Designing a minibinder against an actinomycete DUF952 protein

The target was a DUF952 domain-containing protein from Actinomycetes, possibly one domain of it: MLHLMPLAAWRAHSGAWIRPGSLATEGFIHCTSDEATLTAVANHFYRGHPGDFVVLVIDPEAVSAEIRYEAAAPAPPPGVASDVLFPHVYGPIENSAVVSAMYARRDLTGEFVGFEARPPLDETHHLADRAADSEME

The starting design was a 93-residue helical minibinder: MVLSEAEKRELERRIEEVRRIADRYERARRRGPGAGRTKAELIELAWEVEALANQVADEIMDFFPDDPEALRLLDELKAIYRRFIRLIRADIQ

This is the structural model for those sequences.
């Protein structure tokens, strides 16, 4: 089970529970079952979003919240068949349910083109000088 | 973290944009089918509201989860989104 989020948010995350904003607005966390579906979702909803993204690989057996497999609403995004069901997690996800992470590869237009086990080279972390955030650890 | 005044104004601007797009959806659906409007246009507006609302909610929950002003803004966003979701559910029926 895969969950896409900004890398900066994941690096800043320190609690035992993962609580994306959709939990507040929709009552569930958006996940996908495979990388092809995730790529279509990422390109439809996040292509214009700046920065790097992480994919959390989540063991559904380690998640205590209810998982429902539901159709996309109002419609499946482009590149996703109408019969594809999405894992929706109706509660926060334990950090201990995350078994690995993948990192989104994006081209110069911001298009998501794949996912890899190693983080991208992050020149902007040096230039952005987010050391204050790191030092708060 | 603590929400700066600049960050607060930016969140307020983004929430207002969510409201404007949700209002556009409501107005478009009330007019019924006409020149220049399609089911695809309504779906695009709905995707835009969802994306923007969840991005704002994500930022609050990821970086300002204990800031009282950020949580007030989250409550405002949730009220906008709840009204919008009722319209979407009615259209799916």

The site on the target included a helical patch of alanines (Ala8, Ala9, Ala12), the stretch from Arg19 to Glu26, a cluster of ring side chains (His44, Phe45, Tyr46, His49), and a loop of alanines and prolines from Ala73 to Pro78. The binder laid its second helix across these features, with its third helix alongside. All structures and outcomes here were predicted by computer, and none was measured.

The mutant E50Q/A51I came out far ahead of the starting design in the prediction. Both changes lay in the binder's second helix. Glu50 had sat close to the target's Glu26, putting like charges together, whereas neutral Gln50 hydrogen-bonded to the backbone of target Ala73. Ala51 had only grazed target Phe45, and the larger Ile51 rested against it. Relief of repulsion and better hydrophobic contact probably outweighed the loss of contact between binder Trp47 and target Pro77, though the credit could not be divided between the changes. Both were carried forward.

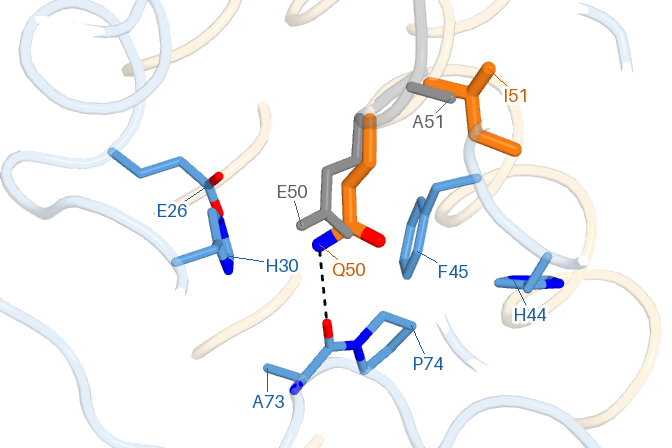
E50Q/A51I near target Glu26, Phe45 and Ala73, with old side chains in gray, new ones in orange and target residues in blue. Throughout, dashed lines are the polar contacts of just the one model drawn; the discussion ignores those that don't recur across predictions.

With Q55H, predicted binding was improved. Gln55, in the second helix, had leaned on the target's His49. Histidine kept that contact, added one with Tyr46 and hydrogen-bonded to the backbone of Phase45's peptide unit. Elsewhere, binder Gln50 came against Phe45, while binder Ile88 drew away from target Pro74. A flat ring that also carries polar nitrogens seemed well suited to this aromatic cluster, and His55 joined the best design so far.

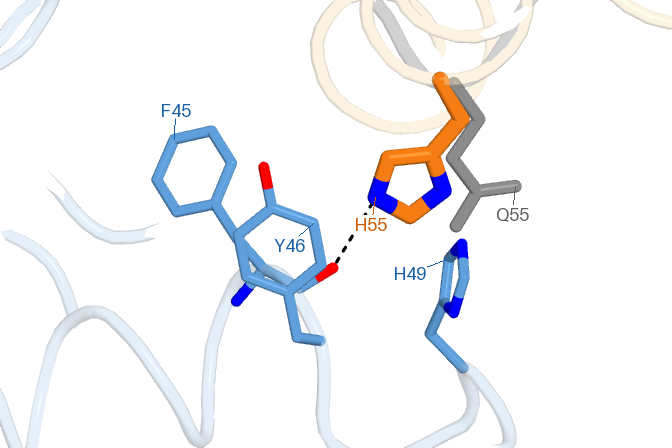
Q55H beside target Phe45, Tyr46 and His49.

I92G was predicted to be neutral. Ile92, at the end of the binder's third helix, had touched the target's Pro74, and glycine made no lasting contact. Removing the whole side chain made little difference, which suggested that this peripheral contact contributed little. The change was not kept.

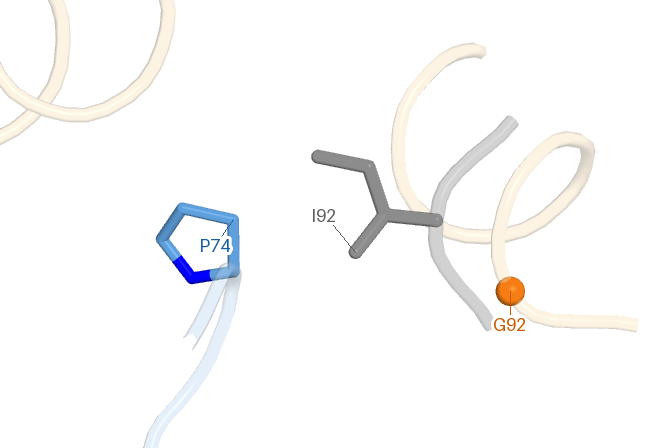
I92G next to target Pro74.

The modelled interaction got much weaker with Q50M/D62E. In the best design so far, binder Gln50 touched target Phe45 and hydrogen-bonded to both Glu26 and the Ala73 backbone. Methionine, lacking an amide, merely lay against Ala73. Farther along the helix, Glu62 kept the aspartate's contact with target Ala9 and added a hydrogen bond to its backbone, but binder Phe63 left Ala9 and Ala12, and binder His55 left Tyr46. The missing amide was a plausible cause, although disturbance at the alanine patch may have contributed. Neither change was retained.

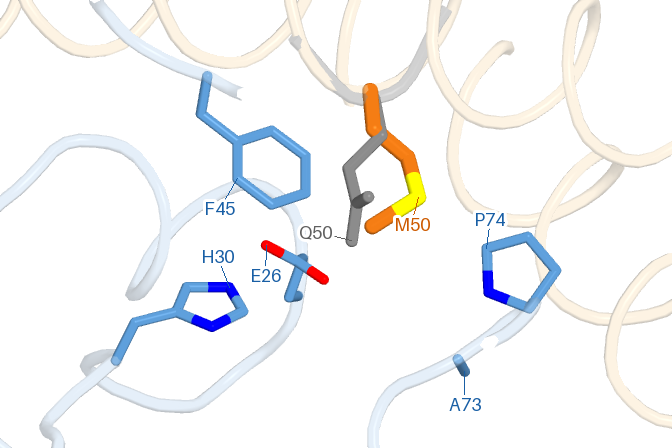
Q50M among target Glu26, Phe45 and Ala73.

F63Y left predicted binding essentially unchanged. The binder's Phe63 had covered target Ala8, Ala9 and Ala12. Tyrosine concentrated on Ala9, touching it and hydrogen-bonding to its backbone, while binder His55 lost touch with target His49. The polar gain may have balanced the nonpolar losses. Phenylalanine stayed.

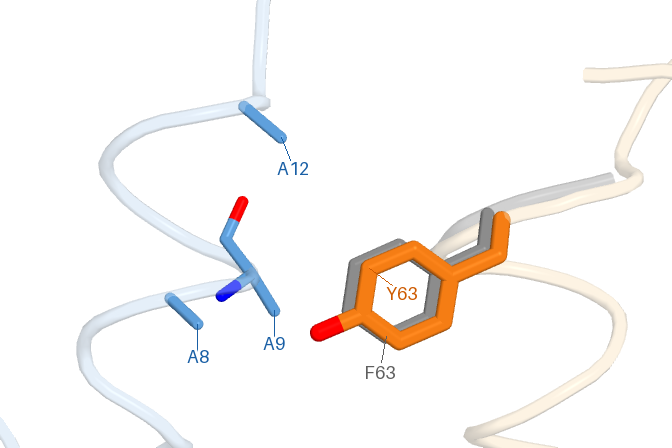
F63Y at target Ala8, Ala9 and Ala12.

D58E/K78N fell far behind in the prediction. Asp58, in the binder's second helix, had hydrogen-bonded to the backbone of target Gly21, and the longer glutamate bonded to Tyr46 instead. In the third helix, Lys78 had rested on target Ala24, which asparagine only brushed. Binder Gln50 also lost its bond to Glu26, and binder Phe63 its contact with Ala12. Either the extra reach at 58 or the poorer nonpolar surface at 78 could have been responsible, and both changes were dropped.

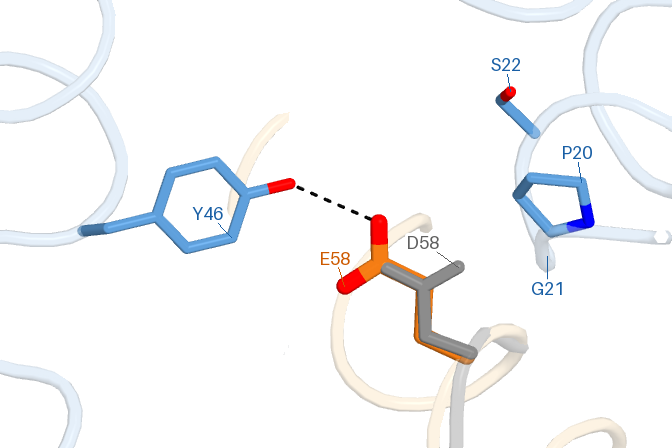
D58E near target Gly21, Ser22 and Tyr46.

Predicted binding was reduced by Q50K/H55Q. Binder Lys50 formed a salt bridge with target Glu26 and kept the bond to the Ala73 backbone, but lost the glutamine's contact with Phae45. Returning position 55 to glutamine gave up the histidine's backbone hydrogen bond and its contacts with target Tyr46 and His49. Because Q55H alone had helped, its reversal could explain the decline, so lysine was not necessarily at fault. Its salt bridge did not rescue the pair, which was set aside.

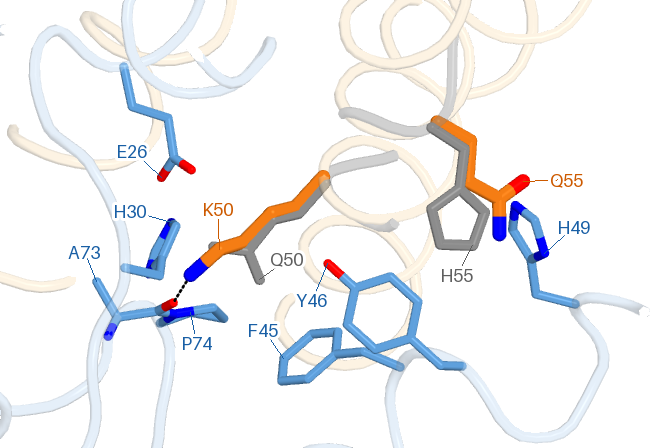
Q50K/H55Q with target Glu26, Phe45, Tyr46, His49 and Ala73.

Q50S/I51W was predicted to be strongly deleterious. Serine, much shorter than glutamine, made no consistent contact with the target. Binder Ile51 had fitted against target His44 and Phe45, whereas tryptophan lay against Phe45 and His49 and hydrogen-bonded to the Phe45 backbone. Binder His55 lost its own bond to that backbone, and binder Trp47 gained Phe45 but lost Pro78. The bulky ring may have displaced its neighbours while serine left position 50 idle. The best design so far stood.

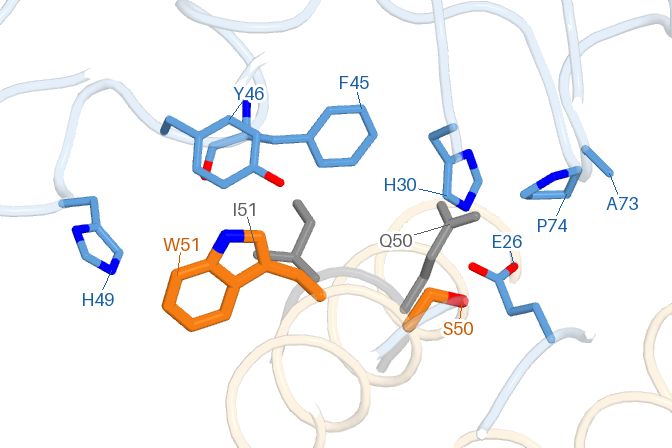
Q50S/I51W among target Glu26, Phe45, His49 and Ala73.

Q93K made no appreciable difference to predicted binding. Neither glutamine nor lysine at the binder's C-terminus engaged the target persistently, so the added charge apparently had nothing to act on. It was not adopted.

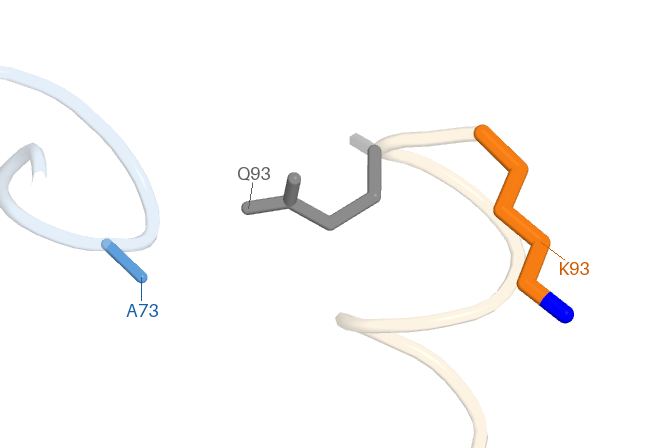
Q93K with target Ala73.

With K78V/I92L, the modelled interaction got stronger. Both changes were in the binder's third helix. Valine sat against target Ala24 as lysine had, but offered a compact hydrophobic surface without a charge. Leu92 touched target Pro74 more lightly than isoleucine had. Binder Tyr81 gained a hydrogen bond to target Glu26, while binder Asn54 lost contact with Ser22. Since I92G had been neutral, valine was the likelier contributor, though it was not tested alone. This mutant became the best design so far.

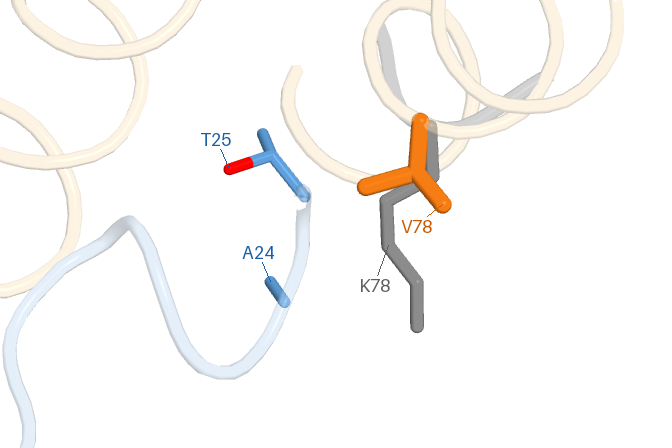
K78V beside target Ala24 and Thr25.

A40R/I88V came out about level in the prediction. Binder position 40, in the second helix, stayed clear of the target with either side chain, and position 88, in the third, only skimmed Pro74 with either. The bond from binder Tyr81 to target Glu26 disappeared without an evident penalty, which cautioned against crediting it for the preceding gain. Neither change was kept.

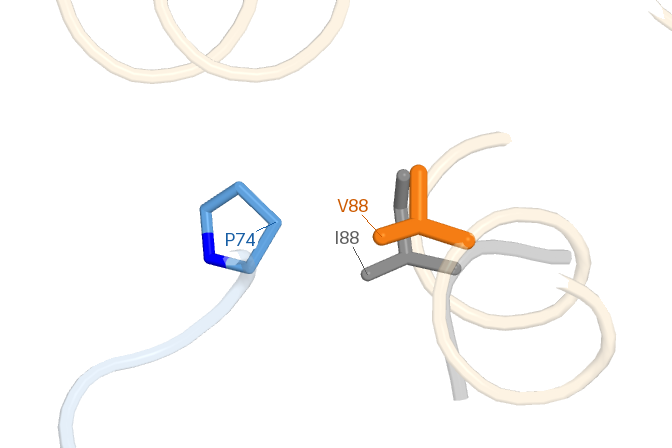
I88V near target Pro74.

For K8R/I43L, predicted binding was about the same. Position 8, in the binder's first helix, had no stable target contact before or after. In the second helix, Ile43 had touched target Ala75, and leucine reached both Ala75 and Pro74, while binder Ala46 lost Pro74. Hydrophobic contact with the loop seemed merely to have been redistributed, and the pair was left out.

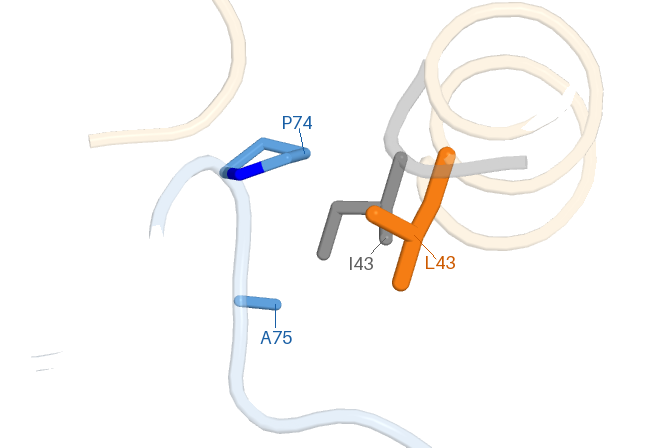
I43L against target Pro74 and Ala75.

R82Q was neutral in the prediction. Arg82, in the binder's third helix, had not held on to the target, whereas glutamine hydrogen-bonded to the backbone of Thr25. The contacts did not explain why this brought no gain, although an exposed hydrogen bond often just replaces one to water. Arginine remained.

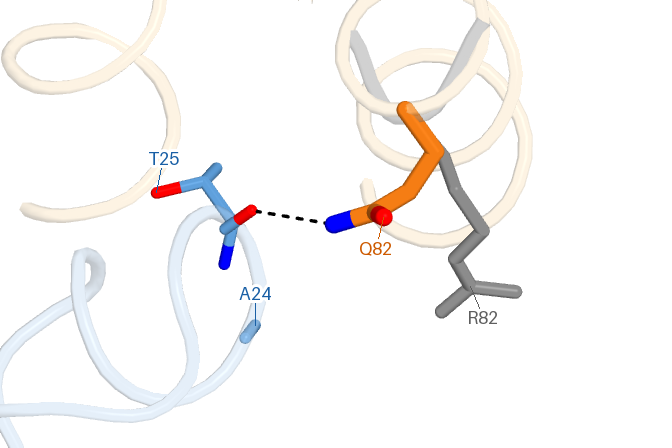
R82Q near target Ala24 and Thr25.

N54D/L92Q greatly reduced predicted binding. Asn54, in the binder's second helix, had hydrogen-bonded to target Thr25 and Glu26. Aspartate has nearly the same shape, but it cannot donate hydrogen bonds from its charged side chain and would repel Glu26. Both bonds vanished. Binder Gln92 gained a bond to the backbone of target Pro74, which leucine had only grazed. Given the earlier tolerance at 92, Asp54 was the more probable cause, though it was not isolated. Both changes were discarded.

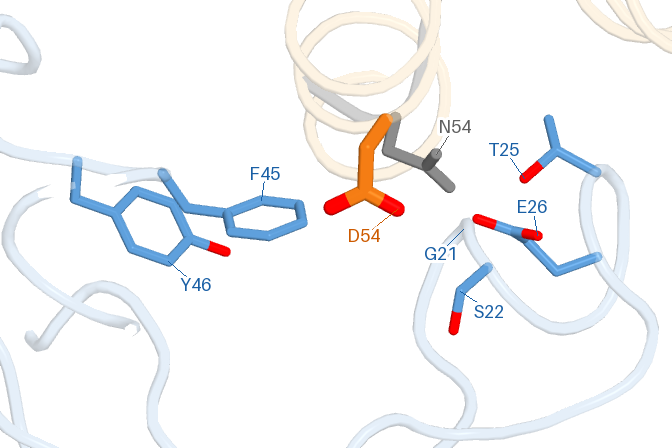
N54D among target Ser22, Thr25, Glu26 and Phe45.

A57W/Y81L made the modelled interaction far weaker. Binder Ala57 had sat against target Gly21, and binder Tyr81 had lain over Thr25 and Glu26, hydrogen-bonding to the latter. The mutant adopted a different pose, with Trp57 against target Arg130 and Leu81 against target Leu127. Tryptophan may have been too large for the close approach to Gly21, and leucine lacked the tyrosine's ring and hydroxyl. Either could have upset the original arrangement, and neither was carried forward.

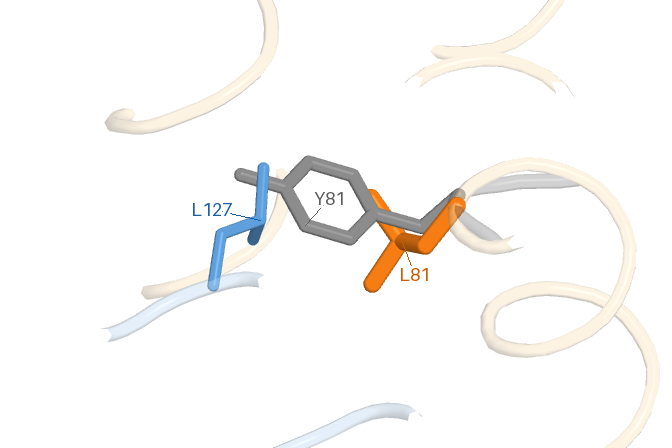
Y81L near target Leu127, with the old binder superimposed on the new pose.

W47F/Q50N came out behind in the prediction. The binder's Trp47 had spanned target His44, Pro74, Ala75 and Pro78, and the smaller phenylalanine no longer reached Pro78. Asparagine kept the amide of binder Gln50 but was one carbon shorter, and it lost the bonds to target Glu26 and Ala73. Binder Tyr81 also lost its bond to Glu26. Reach probably mattered at one or both positions, and the changes were not kept.

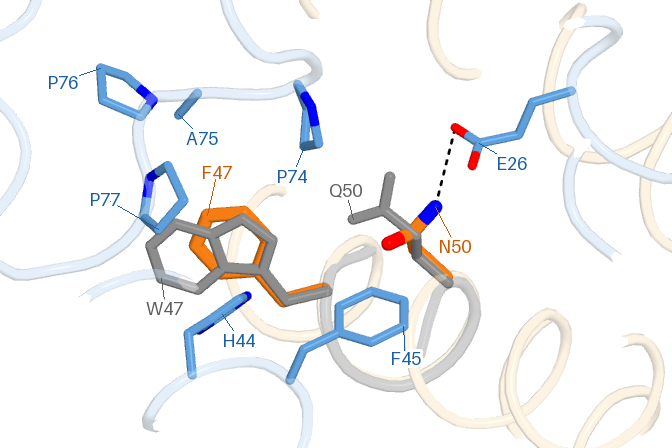
W47F/Q50N with target Glu26, His44, Phe45, Pro74 and Ala75.

The best design overall carried E50Q/A51I/Q55H/K78V/I92L. It came out far ahead of the start in the prediction, and its interface was modelled with confidence.

Its sequence was: MVLSEAEKRELERRIEEVRRIADRYERARRRGPGAGRTKAELIELAWEVQILANHVADEIMDFFPDDPEALRLLDELVAIYRRFIRLIRADLQ

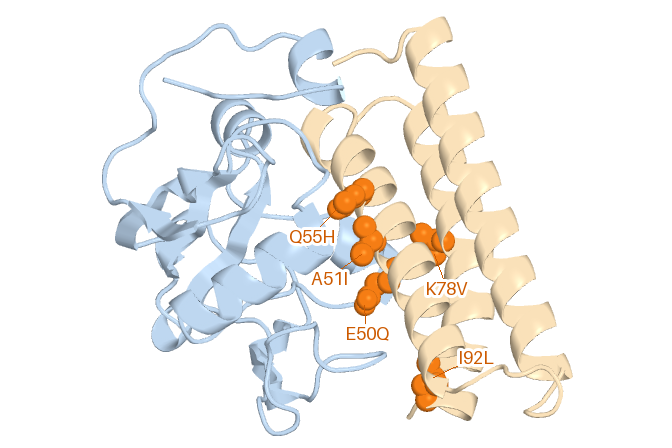
The final complex, with the target in pale blue, the binder in pale orange and side chains that differ from the start as orange spheres.

Taken together, the predictions favored a second helix that offered hydrogen-bond donors to the target's Glu26 and close-fitting side chains to the cluster around Phe45. On the binder, that meant a long neutral amide at 50, asparagine at 54, a medium hydrophobic residue at 51 and histidine at 55, the only improvement shown by a single change. Around this centre, they favored keeping tryptophan at 47 against the target's proline-rich loop, small Ala57 and short Asp58 at target Gly21, an aromatic ring at 63 over the alanine patch, and Val78 and Tyr81 along target Ala24 to Glu26. Most of these preferences were inferred from paired changes. Binder positions 8, 40, 43, 82, 88, 92 and 93 appeared tolerant. The things to avoid, by these predictions, were acidic side chains facing Glu26, short or nonpolar residues at 50, and bulky rings at 51 or 57.